Engineer: The target is a tail assembly chaperone from Streptococcus.

Target sequence: MQLTINDKTYEVRFGVKFVRAMDEKYRLNSNGVEFGAGLEATAGFLLNQKITTLADYLYYGTITEKPRPSQNDIDDYLDTVEDIEAVFNEVVAELEASNASKLYIAKAKKEILANQA

Starting nanobody, numbered sequentially along the chain: EVQLVESGGGLVQPGGSLRLSCAASGRTDNIFIMGWFRQAPGKGRELVASIRLLLSSTYYPDSVEGRFTISRDNAKRMVYLQMNSLRAEDTAVYYCAAFRFDPEGPVIEYWGQGTQVTVSS

Computed backbone of the complex, before any changes:
């Protein structure tokens, strides 16, 4: 998946580096136990089209780029894109195609369908 | 709001077994981890088993590894703790906990009332 921001093209990759970055972002402590659960905790919010989750996925999905887009660049891109639903759908398709993320996204989809029945 | 109710505690001899159950009710959306904690007199609450609900991965501290097994039945909204080869030092109140994720705020914690496990001759 590619993003074009200010005439620069960035590759969005949902590989192991992306998963690790998401786990670092969503590392929380409770009763002395540390919970790192980036995709496990967030995939359902992405599938339910939460915009800030989409921004995080794109931002950490560009972690391997040099130069890398800033968080502000990602936020501004999302504020101005013509078809935000198409961006959600493309990110989900890329997550389904990636070895590092496909089990998470597939299971999250099943959980949402089971809860909607 | 999630409500957690533990059951299955009791008195058991050393080397014995118990199975704890935790029934979850209410809104369980975005619960990403459930676990069992224990608190012995004069000690802090400590984790003894956890399960990450999406991919069912489990964790155990060294003190119980190989003796305790966490499992779940998603259809019945149940989480279990099978405790084998029980020792006197396993005597504690055992709590079921559930953790709800919020990407914009702190994790929300839900706790049961606790169930007593006593390992004594």
């Amino acid at each position: 998946m590619q993003l074009t921001i200010n005439d620069k093209t960035y590759e969005v990759r949902f590989g192991v580096k992306f998963v690790r970055a998401m786990d670092e972002k969503y590392r929380l402590n409770s009763n002395g136990v540390e919970f790192g659960a980036g995709l496990e905790a967030t995939a359902g919010f992405l599938l339910n089209q939460k915009i800030t989750t989409l921004a995080d996925y794109l931002y950490y999905g560009t972690i391997t780029e040099k130069p890398r887009p800033s968080q502000n660049d990602i936020d501004d891109y999302l504020d101005t894109v013509e078809d935000i639903e198409a961006v959600f759908n493309e990110v989900v398709a890329e997550l389904e195609a990636s070895n590092a993320s496909k089990l998470y996204i597939a299971k999250a989809k099943k959980e949402i369908l089971a809860n909607q029945a | 709001e999630v409500q957690l109710v533990e059951s299955g505690g009791g008195l058991v001899q050393p080397g014995g077994s118990l199975r704890l159950s935790c029934a979850a009710s209410g809104r369980t959306d975005n619960i990403f981890i459930m676990g069992w904690f224990r608190q012995a007199p004069g000690k802090g609450r400590e984790l003894v088993a956890s399960i990450r609900l999406l991919l069912s991965s489990t964790y155990y501290p060294d003190s119980v590894e190989g003796r305790f097994t966490i499992s779940r039945d998603n259809a019945k909204r149940m989480v279990y703790l099978q405790m084998n080869s029980l020792r006197a030092e396993d005597t504690a109140v055992y709590y079921c906990a559930a953790f709800r994720f919020d990407p914009e705020g702190p994790v929300i914690e839900y706790w049961g009332q606790g169930t007593q496990v006593t390992v004594s001759s």

Analyst: All structures and outcomes here are computed rather than measured, with each substitution's effect inferred from a model of the interface.

Engineer: What happens with phenylalanine 99 to arginine, in the binder's CDR3?

Analyst: It is computed to be strongly unfavorable. Phe99 rests against the target's Ser30, and the model cannot place the arginine mutant with confidence. A flexible, charged chain may be a poor substitute for that ring.

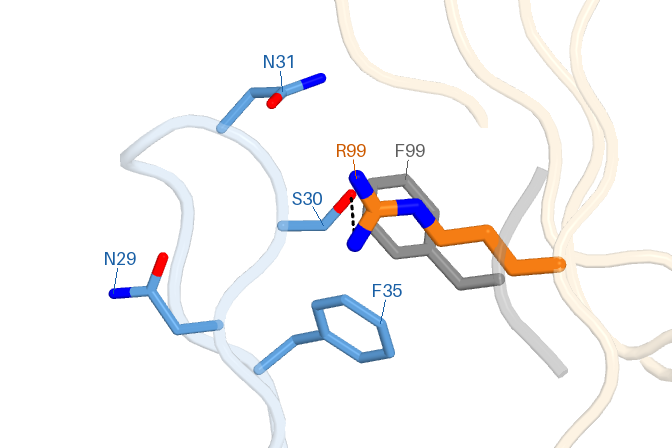
Phenylalanine 99 to arginine near target Ser30 and Phe35, with the old side chain gray, the new one orange and target residues blue. Only one of the repeated predictions is pictured each time, with dashes for its possible hydrogen bonds; the description keeps to bonds found in a majority of the models.

Engineer: How about arginine 52 to asparagine in CDR2, with proline 103 to isoleucine in CDR3?

Analyst: That mutant ranks far lower. Arg52 forms a salt bridge with the target's Glu40 and a hydrogen bond to its Gly36 backbone, while Pro103 touches its Phe45 and Lys50. No reliable pose emerges, and losing either the charge or proline's rigidity could be responsible.

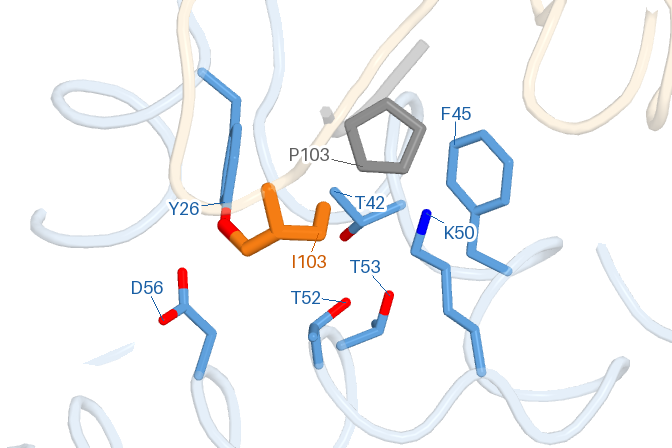
Proline 103 to isoleucine, with target Phe45 and Lys50.

Engineer: And asparagine 30 to threonine, in CDR1?

Analyst: It is predicted to be harmful. Asn30 lies against the target's Phe45, but the mutant's placement is uncertain, so contacts offer no explanation.

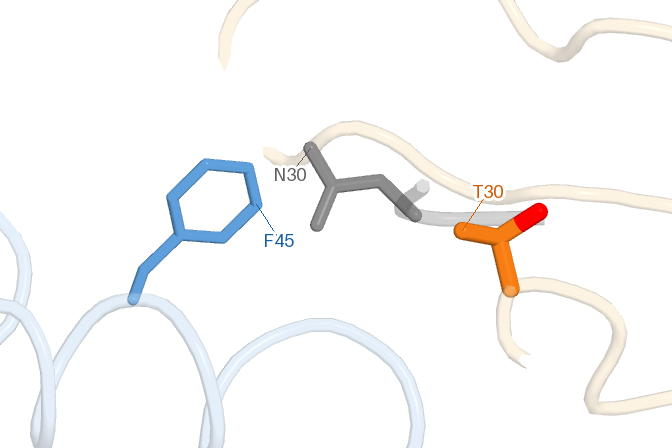
Asparagine 30 to threonine beside target Phe45.

Engineer: What about asparagine 30 to valine?

Analyst: Predicted affinity decreases, again without a dependable pose. Valine and threonine are both short and branch close to the backbone, a shape that may suit this spot beside the target's Phe45 poorly.

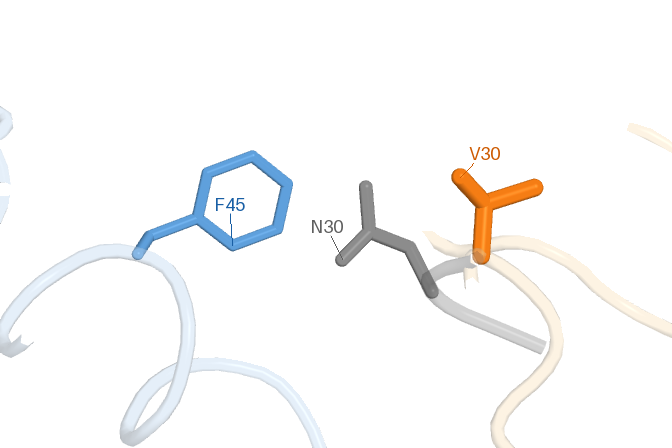
Asparagine 30 to valine, laid onto the earlier design's pose, beside target Phe45.

Engineer: Take asparagine 30 to tyrosine, with proline 106 to threonine in CDR3.

Analyst: Predicted affinity increases greatly, and this becomes the incumbent. Tyr30 covers the target's Gly44 and Phe45 and hydrogen-bonds to its Asn48. Glycine leaves room on a helix for a flat ring, so tyrosine plausibly fits well. Position 106 has no lasting contact before or after, though it could affect the loop's shape, so neither substitution gets sole credit.

Elsewhere, binder Phe32, Arg52 and Arg72 gain contacts with target Glu40, Phe35 and Glu111, respectively, the last a salt bridge. Binder Phe101 leaves target Thr42 and Phe45, and Pro103 leaves target Lys50.

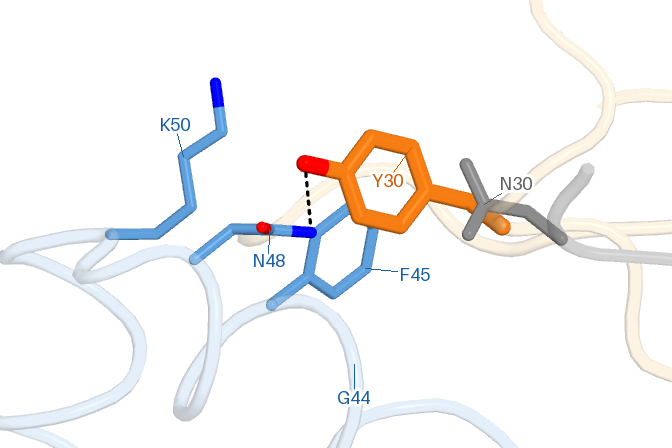
Asparagine 30 to tyrosine, with target Gly44, Phe45 and Asn48.

Engineer: On that incumbent, what of tyrosine 30 to tryptophan with arginine 52 to glutamate?

Analyst: The pair is predicted to be highly deleterious. Trp30 touches the target's Gly44, Asn48 and Ile112, but loses Phe45 and the hydrogen bond. Glu52 puts a negative charge beside the target's Glu40, replacing a salt bridge with likely repulsion, and binder Leu55 loses target Lys107. The charge reversal is a natural suspect, but it isn't isolated.

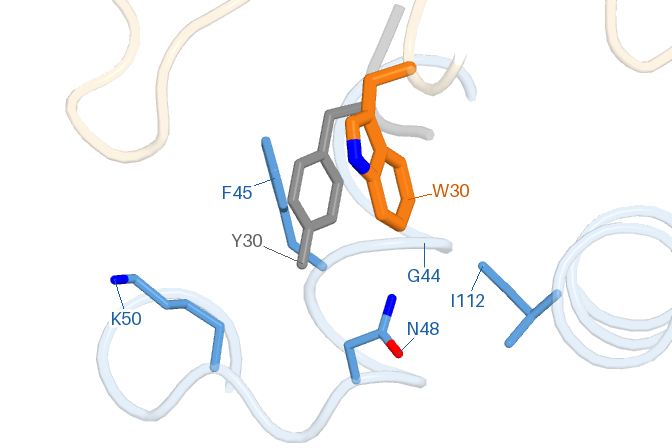
Tyrosine 30 to tryptophan, with target Gly44, Phe45, Asn48 and Ile112.

Engineer: In CDR3, how does phenylalanine 101 to tyrosine fare alongside glutamate 104 to threonine?

Analyst: It ranks lower. Phe101 nestles against the target's Tyr26, Arg27, Leu28 and Ala41. Tyr101 still packs against Tyr26 and Ala41 and hydrogen-bonds to the backbone from Tyr26 to Leu28, but binder Pro103 loses its backbone hydrogen bond to Tyr26. Thr104 gives up a glancing contact with target Lys25 and Tyr26. The new bonds may not repay the cost of taking a hydroxyl out of water, though either substitution could be at fault.

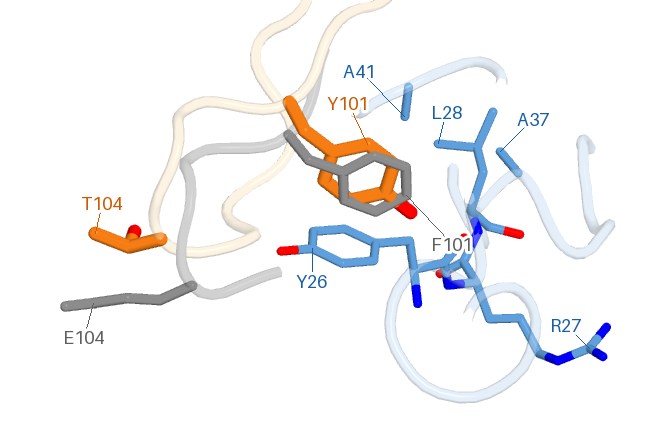
Phenylalanine 101 to tyrosine and glutamate 104 to threonine, with target Tyr26, Arg27, Leu28 and Ala41.

Engineer: And phenylalanine 101 to glutamate with proline 103 to serine?

Analyst: Predicted affinity decreases sharply, and the pose is unresolved. Both original residues engage the target's Tyr26. Replacing a packed ring with a charge could be costly, as could loosening the loop.

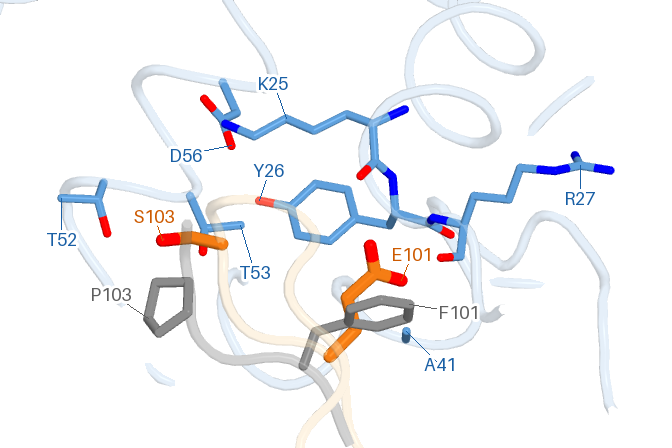
Phenylalanine 101 to glutamate and proline 103 to serine, laid onto the earlier design's pose, near target Tyr26 and Ala41.

Engineer: What about phenylalanine 32 to leucine and isoleucine 33 to valine, in CDR1?

Analyst: Together they are computed to be unfavorable. Phe32 spans the target's Leu28, Phe35, Ala37, Glu40 and Ala41, whereas Leu32 reaches only Ala41. Val33 keeps isoleucine's contact with target Phe35. That suggests leucine underfills the site, although valine may contribute too.

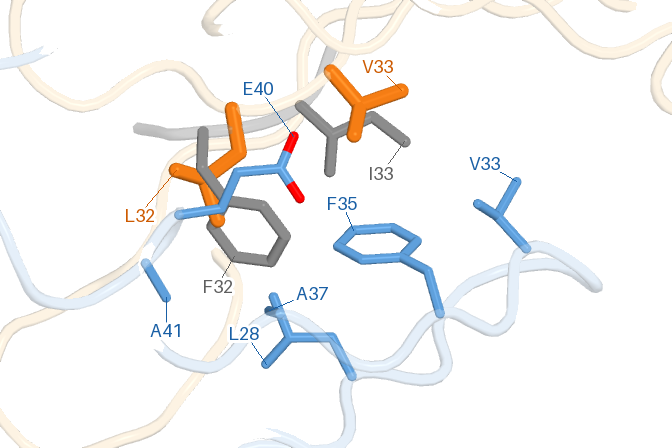
Phenylalanine 32 to leucine and isoleucine 33 to valine, with target Leu28, Phe35, Ala37 and Ala41.

Engineer: Consider leucine 55 to asparagine in CDR2, with glycine 105 to tyrosine in CDR3.

Analyst: This ranks much lower. Leu55 packs against the target's Tyr104 and Lys107, but Asn55 only grazes Tyr104. Gly105 brushes target Lys25 and Tyr26, whereas Tyr105 lands on Ala41, Thr42 and Phe45 in a shifted pose.

Binder Tyr30 abandons target Gly44, Phe45 and Asn48 for Glu111 and Ala114, and binder Asp29 gains a backbone hydrogen bond to Lys107. These new contacts apparently cannot replace the old ones, whichever substitution drives the shift.

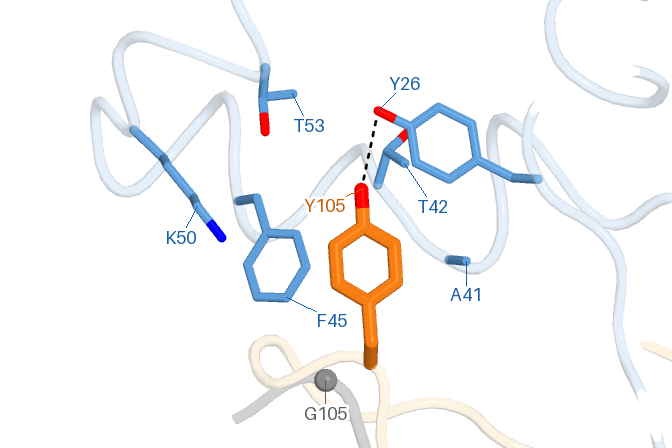
Glycine 105 to tyrosine, with the old binder laid onto the new pose, near target Ala41, Thr42 and Phe45.

Engineer: What does tyrosine 30 to tryptophan do with arginine 52 to glycine?

Analyst: The combination is predicted to be very harmful, and no trustworthy pose results. Glycine cannot supply Arg52's salt bridge to target Glu40 or its packing on Phe35, and tryptophan lacks Tyr30's hydroxyl. Having changed only alongside position 52, tryptophan can't be judged separately.

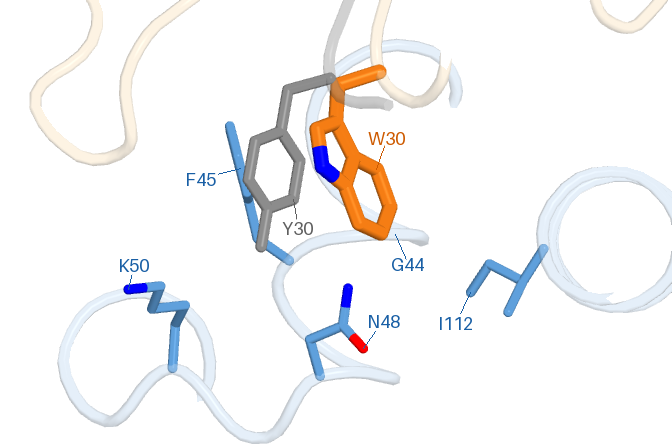
Tyrosine 30 to tryptophan near target Gly44, Phe45 and Asn48.

Engineer: And glycine 105 to leucine alone?

Analyst: It is computed to be highly unfavorable, with no convincing placement. Gly105 scarcely meets the target's Lys25 and Tyr26. Since tyrosine here also featured in a much lower-ranked mutant, the loop may need glycine's small size or backbone freedom.

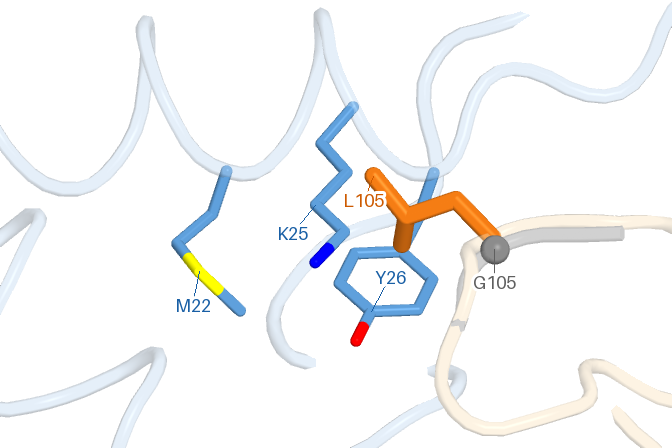
Glycine 105 to leucine, laid onto the earlier design's pose, near target Lys25 and Tyr26.

Engineer: How does arginine 52 to tryptophan compare?

Analyst: Predicted affinity decreases steeply. Trp52 packs against the target's Phe35, Ala37 and Glu40, and binder Tyr30 adds packing on Asn48, but the salt bridge is gone. Bulk apparently cannot stand in for a positive charge beside Glu40.

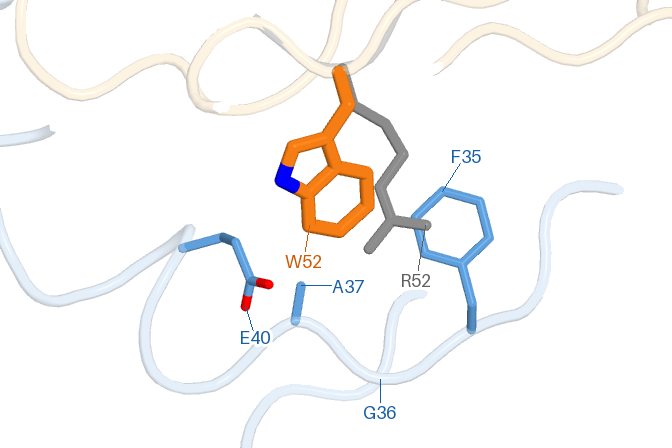
Arginine 52 to tryptophan, with target Phe35, Ala37 and Glu40.

Engineer: What about aspartate 29 to leucine, in CDR1?

Analyst: It is predicted to be beneficial and joins the incumbent. Asp29 hardly reaches the target's Asn115, whereas Leu29 packs against it. A nonpolar side chain probably settles against this helix more easily than a carboxylate, which prefers water.

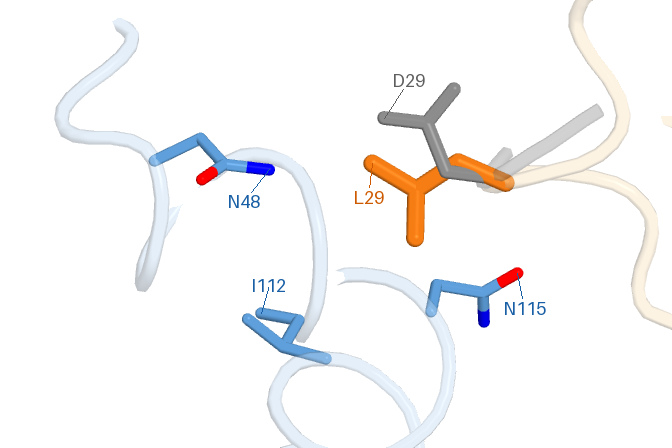
Aspartate 29 to leucine, with target Ile112 and Asn115.

Engineer: With Leu29 in place, how about phenylalanine 101 to arginine?

Analyst: The mutant ranks far lower. Arg101 still touches the target's Tyr26 and Ala41 and hydrogen-bonds to the backbone of Tyr26 and Arg27, but loses Leu28. Binder Phe32 loses target Phe35, and Pro103 its hydrogen bond to Tyr26, although Arg52 gains contacts with target Gly36 and Glu40. As the tyrosine and glutamate mutants hinted, this site seems to prefer a nonpolar ring.

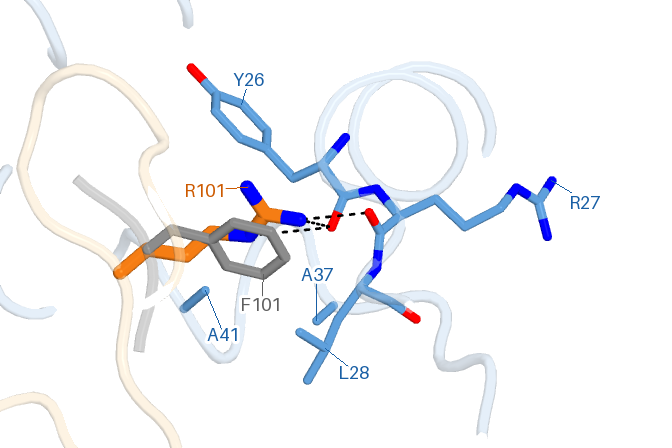
Phenylalanine 101 to arginine, with target Tyr26, Arg27, Leu28 and Ala41.

Engineer: And arginine 52 to asparagine by itself?

Analyst: That is predicted to be strongly deleterious. Short, neutral Asn52 only skims the target's Glu40, with no salt bridge or packing on Phe35. Binder Phe32 and Leu55 also lose target Leu28 and Lys107, respectively. Every replacement at 52 is consistent with a need for arginine's reach and charge.

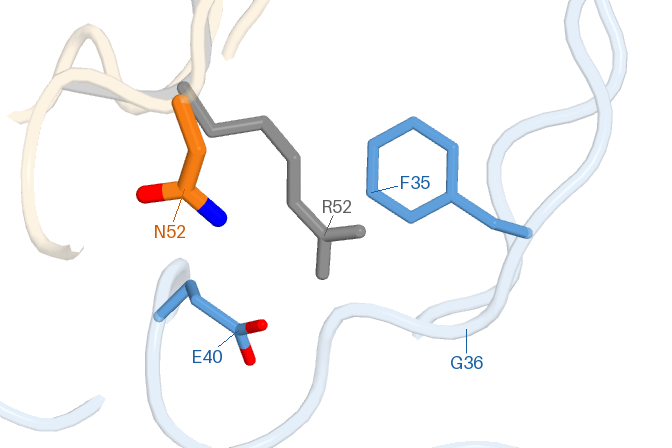
Arginine 52 to asparagine, with target Phe35 and Glu40.

Engineer: What of aspartate 102 to threonine with valine 107 to leucine, both in CDR3?

Analyst: Predicted affinity increases, and both carry forward. Thr102, like aspartate, only brushes the target's Tyr26 and Phe45, and Leu107, like valine, rests on its Leu28. The contacts therefore don't explain the gain. Shedding a charge near aromatic rings or a snugger hydrophobic fit could each help.

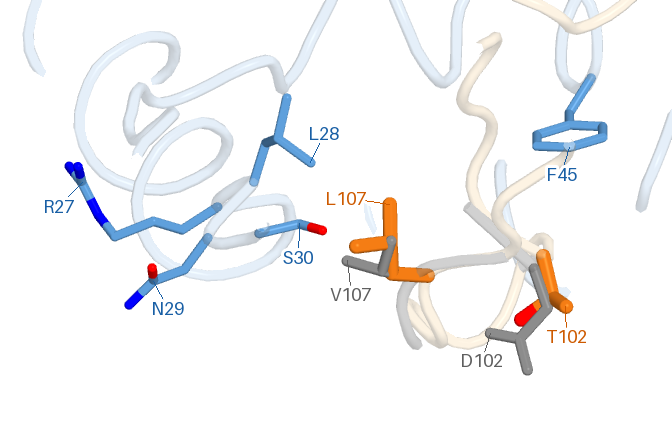
Valine 107 to leucine and aspartate 102 to threonine, with target Leu28 and Phe45.

Engineer: Which design is best overall?

Analyst: That latest incumbent, carrying Leu29, Tyr30, Thr102, Thr106 and Leu107. It ranks far higher than the start, and its interface is predicted with confidence.

Final sequence: EVQLVESGGGLVQPGGSLRLSCAASGRTLYIFIMGWFRQAPGKGRELVASIRLLLSSTYYPDSVEGRFTISRDNAKRMVYLQMNSLRAEDTAVYYCAAFRFTPEGTLIEYWGQGTQVTVSS

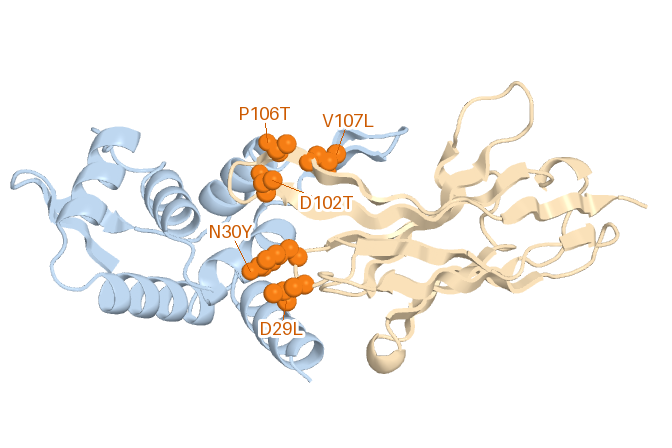
The final complex, target pale blue and binder pale orange, with side chains that differ from the start as orange spheres.

Engineer: So what does this target want from a binder?

Analyst: The predictions favor broad nonpolar packing with well-placed polar anchors. Binder Arg52 supplies the positive charge for target Glu40. Phe32 and Phe101 cover the surface around target Leu28 and Ala41, while Phe99 and Leu107 also end up against Leu28. Tyr30 offers a ring to target Gly44 and Phe45 and a hydrogen bond to Asn48. Leucines suit the target's C-terminal helix, with Leu29 finishing against Ile112, and Leu54 and Leu55 against Tyr104 and Lys107.

The predictions argue against losing the charge at binder position 52, putting polar or charged groups at 101, arginine at 99, short branched residues at 30, or bulk at Gly105. Shrinking Phe32 or replacing Leu55 or Pro103 also looks risky, though that evidence comes only from paired substitutions. Extra hydrogen bonds or contacts are not expected to help when they displace the established ones.